User: Here is the target, a STAS domain-containing protein from Nocardioides: MHFHQFTAVQHGDAVTLGGVIDELSLHELRTVLEHKVGKGALVVDLSHVEYLASIGVNELVAALRRAPSDSPVTLRAVRGSIAQVVMEMNGLPHATELTLPVEERSREVEAH

And the starting design, a 73-residue minibinder: RYFELEFSAWLEGNRLIIRFEIYEYDDDGDAVVIEVYQLTIDMKDLDDLRRYSEEIREFFEEVAEKFEELEAA

Predicted structure:
Amino acid sequence: MHFHQFTAVQHGDAVTLGGVIDELSLHELRTVLEHKVGKGALVVDLSHVEYLASIGVNELVAALRRAPSDSPVTLRAVRGSIAQVVMEMNGLPHATELTLPVEERSREVEAH
Amino acid sequence: RYFELEFSAWLEGNRLIIRFEIYEYDDDGDAVVIEVYQLTIDMKDLDDLRRYSEEIREFFEEVAEKFEELEAA
């Protein structure tokens, strides 16, 4: 069984999380959220998470609770992903996407 | 002495795995797993987890009830 390591990719007001969210990645997850929460509206996309432990869910809940009303946090995941199911079962507010978010790809080839 | 309930969820090929562990902490704060509950769903179509949502919800509810019974004892 092979999972990708935890990743956090930051683009504007969005952070895309991927790989393993558990006790081993928790410090890195917490660091990313502390850096971004409260500094404008934030979308946290969980569509690419491959393994999700309850300790990671608790950290996401803490981020939602810390967010001021003028800088909200929105959790987001594609429908049927592991994270979407887990958030649904735990009653965690989230936005559900019907398709995977399109990753930014270089369009420079076409524009040159 | 106290108890905690933790879970993890992941896919192994076409199998959805949801695992709960109950920890008991001793007076020194060391933890031992005393109960394990696991749901394994063998899925033919990995992009349709909605089809299993009622079974998954029932599993979460059942484990929560067992944990509450343990804490009350």

Where do they meet?

Reply: The site spans target loop residues F3, E50 to A53, R79 and G80, and helical residues S54, V57, I82, Q84 to V86, M89 and N90. The binder's first strand makes backbone hydrogen bonds from F7 to target S54 and from A9 to target L52, while its helix lies against target G80, V85 and M89. All structures and binding changes here are computed predictions, not observations.

User: What does F7→K/L49→P do to the binder?

Reply: Predicted binding is greatly reduced. Binder F7 normally rests on target S54, V86 and N90, and binder L49 on target G80 and V85. The mutant has no reliable pose, so its contacts are unknown. A charge in a greasy spot or a proline in the helix could each be responsible.

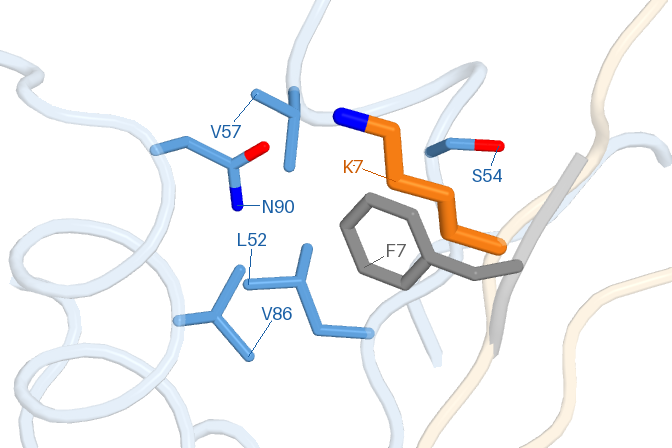
F7→K overlaid on the starting pose near target S54, V86 and N90, with the old side chain gray, the new one orange and target residues blue. Throughout, dashed lines are the polar contacts of just the one model drawn; some don't hold up in repeat predictions, and the text doesn't count them.

User: How about E6→D/A9→G/E12→Q?

Reply: This mutant is a far poorer predicted binder. In the starting design, E6 hydrogen-bonds to target S54, A9 pairs with target L52, and E12 touches target M1. No dependable pose emerges after the swaps. Glycine may loosen the pairing strand, though its effect isn't isolated.

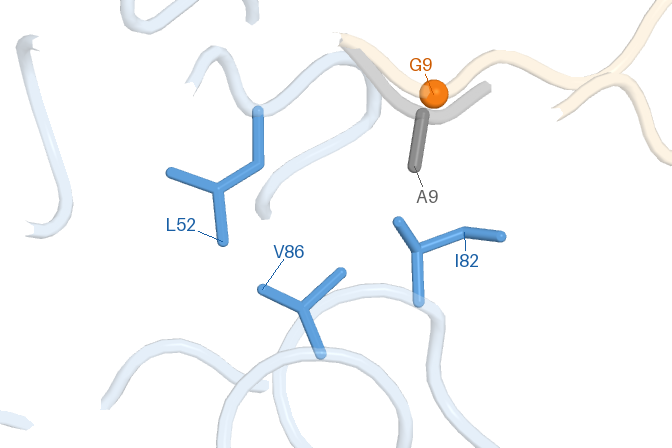
A9→G overlaid on the starting pose beside target L52, I82 and V86.

User: And E6→H/S8→A/L49→V?

Reply: It is more likely to bind, by the model. Binder H6 and A8 give up hydrogen bonds to target S54 and Y51, but A8 still sits against target Y51 and A53. V49 keeps the contacts with target G80 and V85, and binder F7 now also reaches target V57. Close nonpolar fit may matter more here than those hydrogen bonds. This mutant becomes the parent sequence, the one that further swaps build on and are compared with.

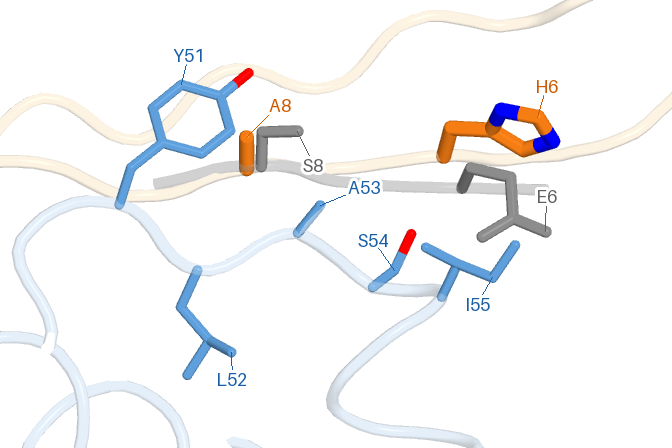
S8→A and E6→H beside target Y51, A53 and S54.

User: What happens with F7→H/D47→L?

Reply: Predicted binding is sharply reduced. Binder H7 keeps the backbone bonds to target S54 and adds a hydrogen bond to target N90, but loses target V57 and V86. On the helix, L47 cannot make the salt bridge that D47 forms with target R79. Either loss could matter.

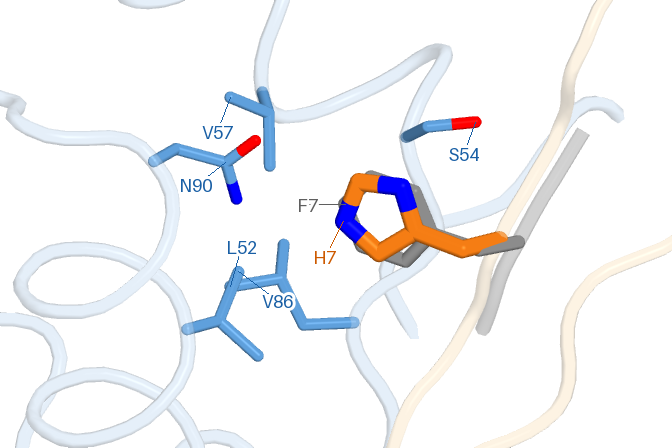
F7→H among target S54, V57, V86 and N90.

User: What about F7→N/W10→Y/L46→N?

Reply: The model makes it much less likely to bind, and cannot place it with confidence. The parent has F7 on target V57 and V86, W10 on target F3 and Y51, and L46 on target G80. Each swap shrinks the nonpolar surface on offer, which plausibly adds up.

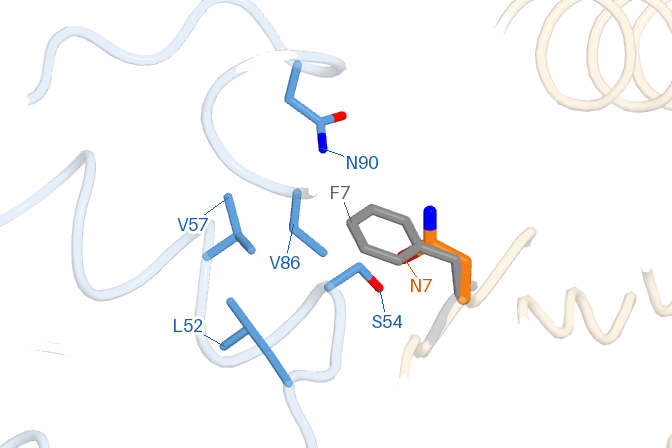
F7→N with target S54, V57, V86 and N90.

User: And F7→S/L11→V/L16→F?

Reply: That is a poorer predicted binder. Binder S7 preserves the backbone bonds to target S54 but leaves the valines uncovered. V11 only grazes target I82, where leucine sits firmly, while F16 meets target I82 and V85 just as L16 does. Strand pairing alone seems unable to make up for lost packing.

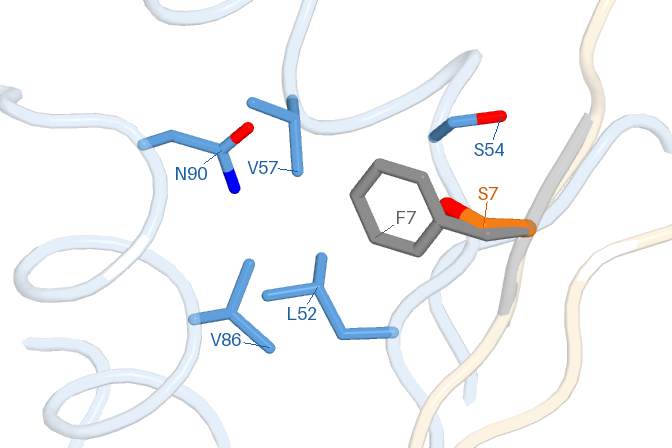
F7→S facing target S54, V57 and V86.

User: How does H6→T/F7→T/I56→W fare?

Reply: Predicted binding is heavily reduced, with no trustworthy pose. Binder H6 only brushes target S54, so it has little contact to lose. Likelier causes are the missing ring at position 7, or tryptophan crowding the place where binder I56 meets target V85 and M89.

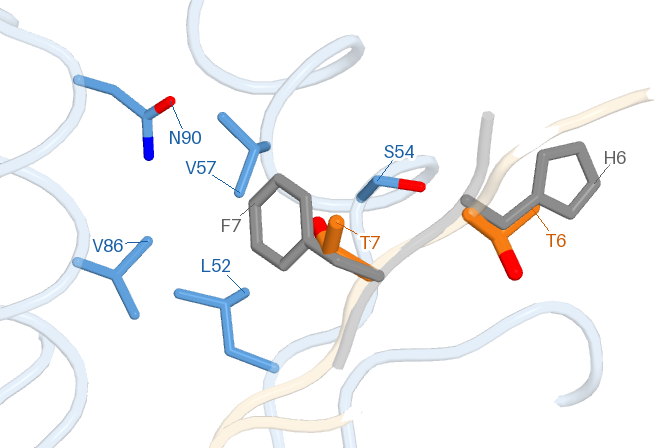
F7→T and H6→T near target S54, V57 and V86.

User: What does L5→F/L46→Q give?

Reply: A mutant that is less likely to bind, by the model. Binder position 5 has no lasting target contact with either side chain. L46 lies against target G80, whereas Q46 only skims R79 and G80. That suggests a cost at 46, though an indirect effect of F5 remains possible.

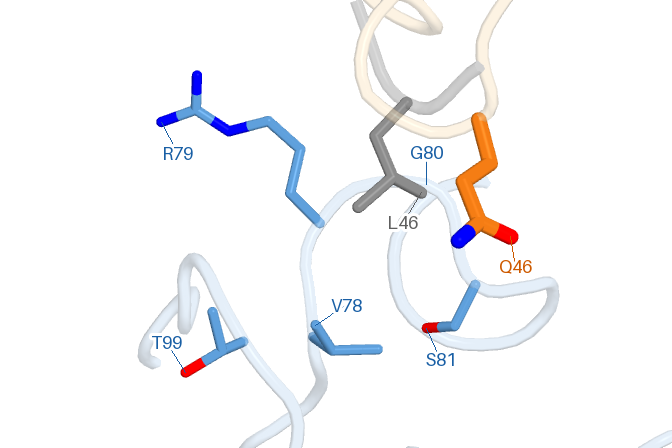
L46→Q beside target R79 and G80.

User: And L5→Y/L46→E/V49→R?

Reply: Predicted binding is reduced. Binder position 5 still stays off the target, E46 loses target G80, and R49 loses both G80 and V85. Charged side chains probably suit this patch poorly, since it offers backbone and a nonpolar valine.

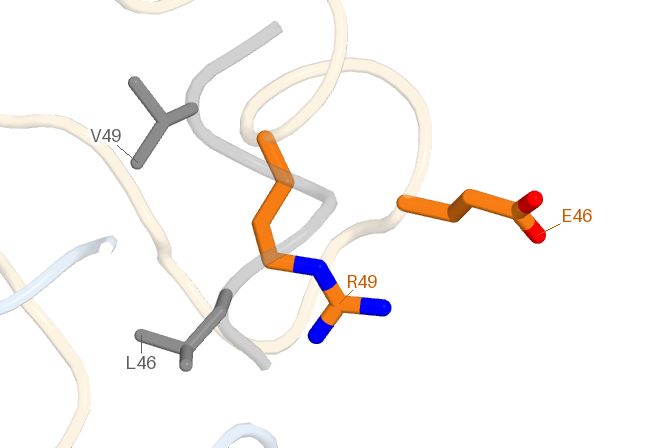
L46→E and V49→R, with the old binder overlaid on the new pose and no target residue near enough to draw.

User: What about L46→A/F60→K?

Reply: This is a better predicted binder. Binder A46 only skims target R79 and G80, so firm contact there is evidently not essential. K60 keeps the contact with target M89 and extends to N90, and binder F7, I18 and F20 all gain contact with M89. Replacing the rigid ring with a flexible chain may let that methionine settle into the binder, although the swaps aren't tested apart. Both carry forward into the new parent sequence.

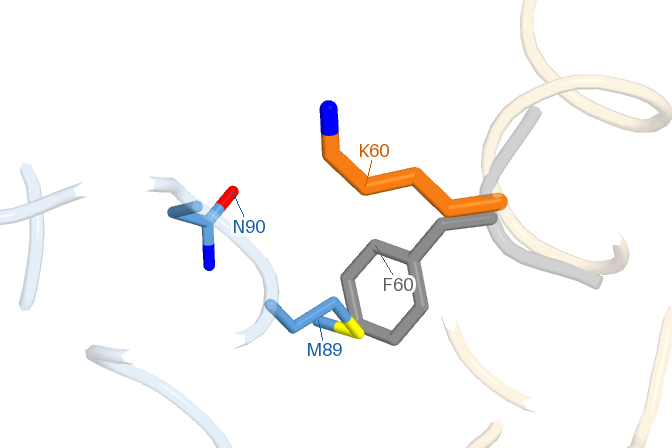
F60→K next to target M89 and N90.

User: How does F7→Y/A46→P/I56→F do?

Reply: It is far less likely to bind, by the model. Binder Y7 hydrogen-bonds to target N90 but loses V57, V86 and M89. P46 is as marginal a contact as alanine. F56 still touches target M89, yet binder F20 and K60 no longer do. The cluster around the methionine seems disrupted, perhaps by the added bulk.

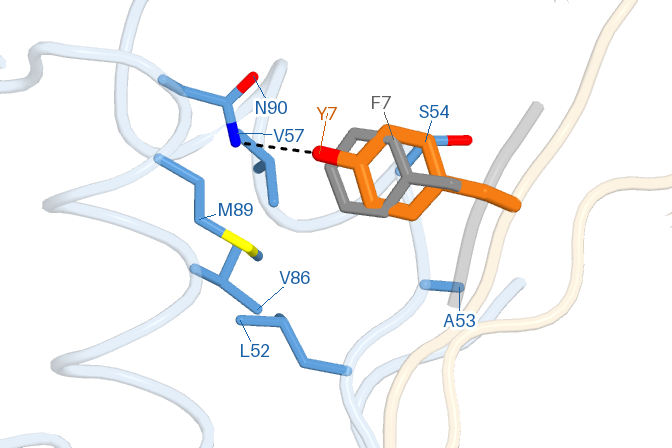
F7→Y among target S54, V57, V86, M89 and N90.

User: And L11→M/S53→A?

Reply: Predicted binding is essentially unchanged, so the parent sequence stays. Binder M11 covers target I82 as leucine does, fitting their similar size and greasiness. Binder position 53 makes no steady target contact either way.

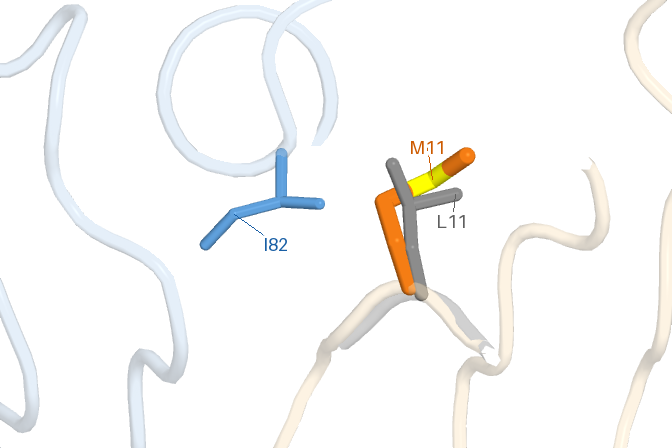
L11→M against target I82.

User: What comes of L16→A/K60→R?

Reply: It is about as likely to bind as the parent, by the model, and isn't kept. Binder A16 loses target V85, but binder I18 picks it up, while A9 gains target I82 and V49 gains target Q84. R60 stays on target M89 and hydrogen-bonds to its backbone, though it no longer packs against N90. The gains and losses may cancel.

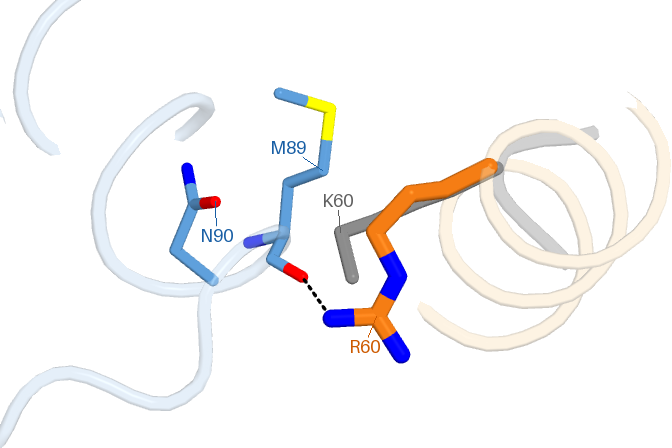
K60→R beside target M89 and N90.

User: And A46→P/K60→R?

Reply: Predicted binding hardly moves, and the parent stands. Binder R60 again bonds to the backbone of target M89, and P46 remains at the fringe of target R79 and G80. Binder V49 slips off G80, while R50 moves away from the like charge of R79. Both swaps appear tolerated.

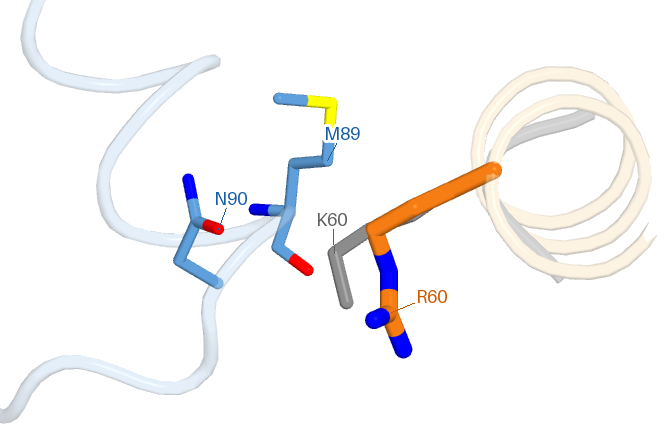
K60→R with target M89 and N90.

User: What does I18→L/R50→H/I56→Q do?

Reply: It makes a much poorer predicted binder. Binder L18 still touches target M89, Q56 touches V85 and M89, and H50 loses contact with target R79. The contacts don't readily explain so large a drop. One possibility is the cost of burying glutamine's polar amide against nonpolar residues.

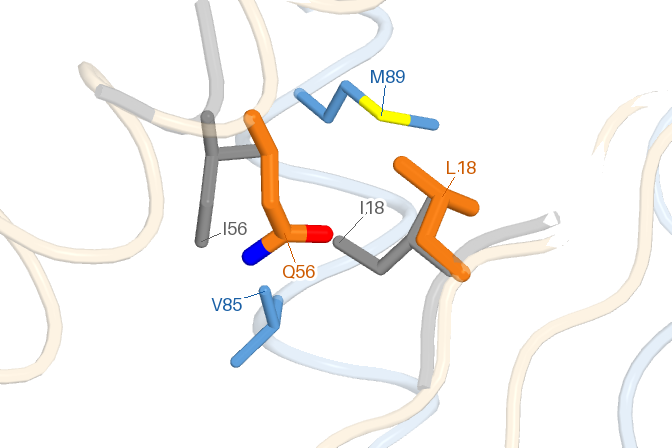
I56→Q and I18→L near target V85 and M89.

User: How about F7→Y/R50→P?

Reply: Predicted binding is roughly the same, so neither swap is adopted. This time binder Y7 keeps target V57 and M89 while hydrogen-bonding to N90, though it loses V86. P50 drops the contact with target R79, and the repulsion with it. Since F7→Y and A46→P each appear in a neutral mutant, I56→F is the likeliest cause of the drop for F7→Y/A46→P/I56→F, though that is an inference.

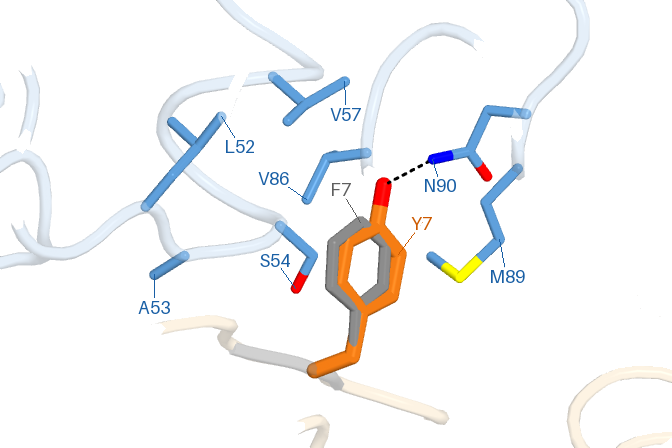
F7→Y beside target S54, V57, M89 and N90.

User: Which design is best overall, and what does this target want?

Reply: The best carries E6→H/S8→A/L46→A/L49→V/F60→K. It is a far better predicted binder than the start, with a confidently modelled interface.

Its sequence is: RYFELHFAAWLEGNRLIIRFEIYEYDDDGDAVVIEVYQLTIDMKDADDVRRYSEEIREFKEEVAEKFEELEAA

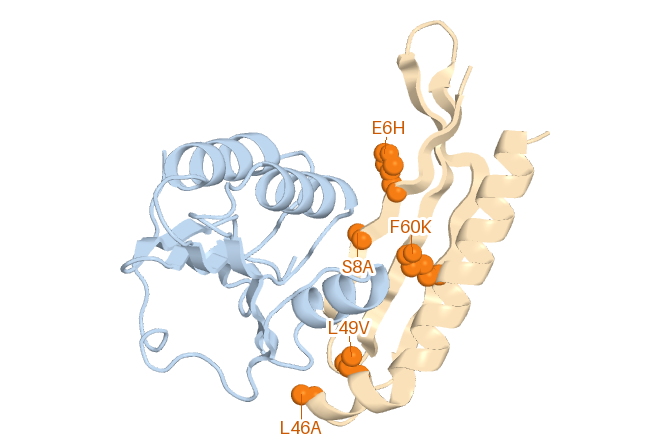
The whole final complex, with the target pale blue, the binder pale orange and side chains that differ from the start as orange spheres.

The predictions favor a binder strand paired through positions 7 and 9 with target S54 and L52. Position 7 suits a large aromatic ring over target V57, V86 and M89: phenylalanine, or sometimes tyrosine. Along that strand, they favor a small A8 and a broad W10 on target Y51, and leucine or methionine at 11 on target I82.

Target M89 is best surrounded by binder F7, I18, F20 and I56, with lysine or arginine at 60. On the binder helix, the favored design has a compact residue at 46, a nonpolar V49 on target G80 and V85, and D47 paired with target R79.

The predictions disfavor small or strongly polar residues at 7, polar ones at 46, arginine or proline at 49, glycine at 9, and aromatics or glutamine at 56. Each comes with other swaps, so these are patterns rather than isolated effects.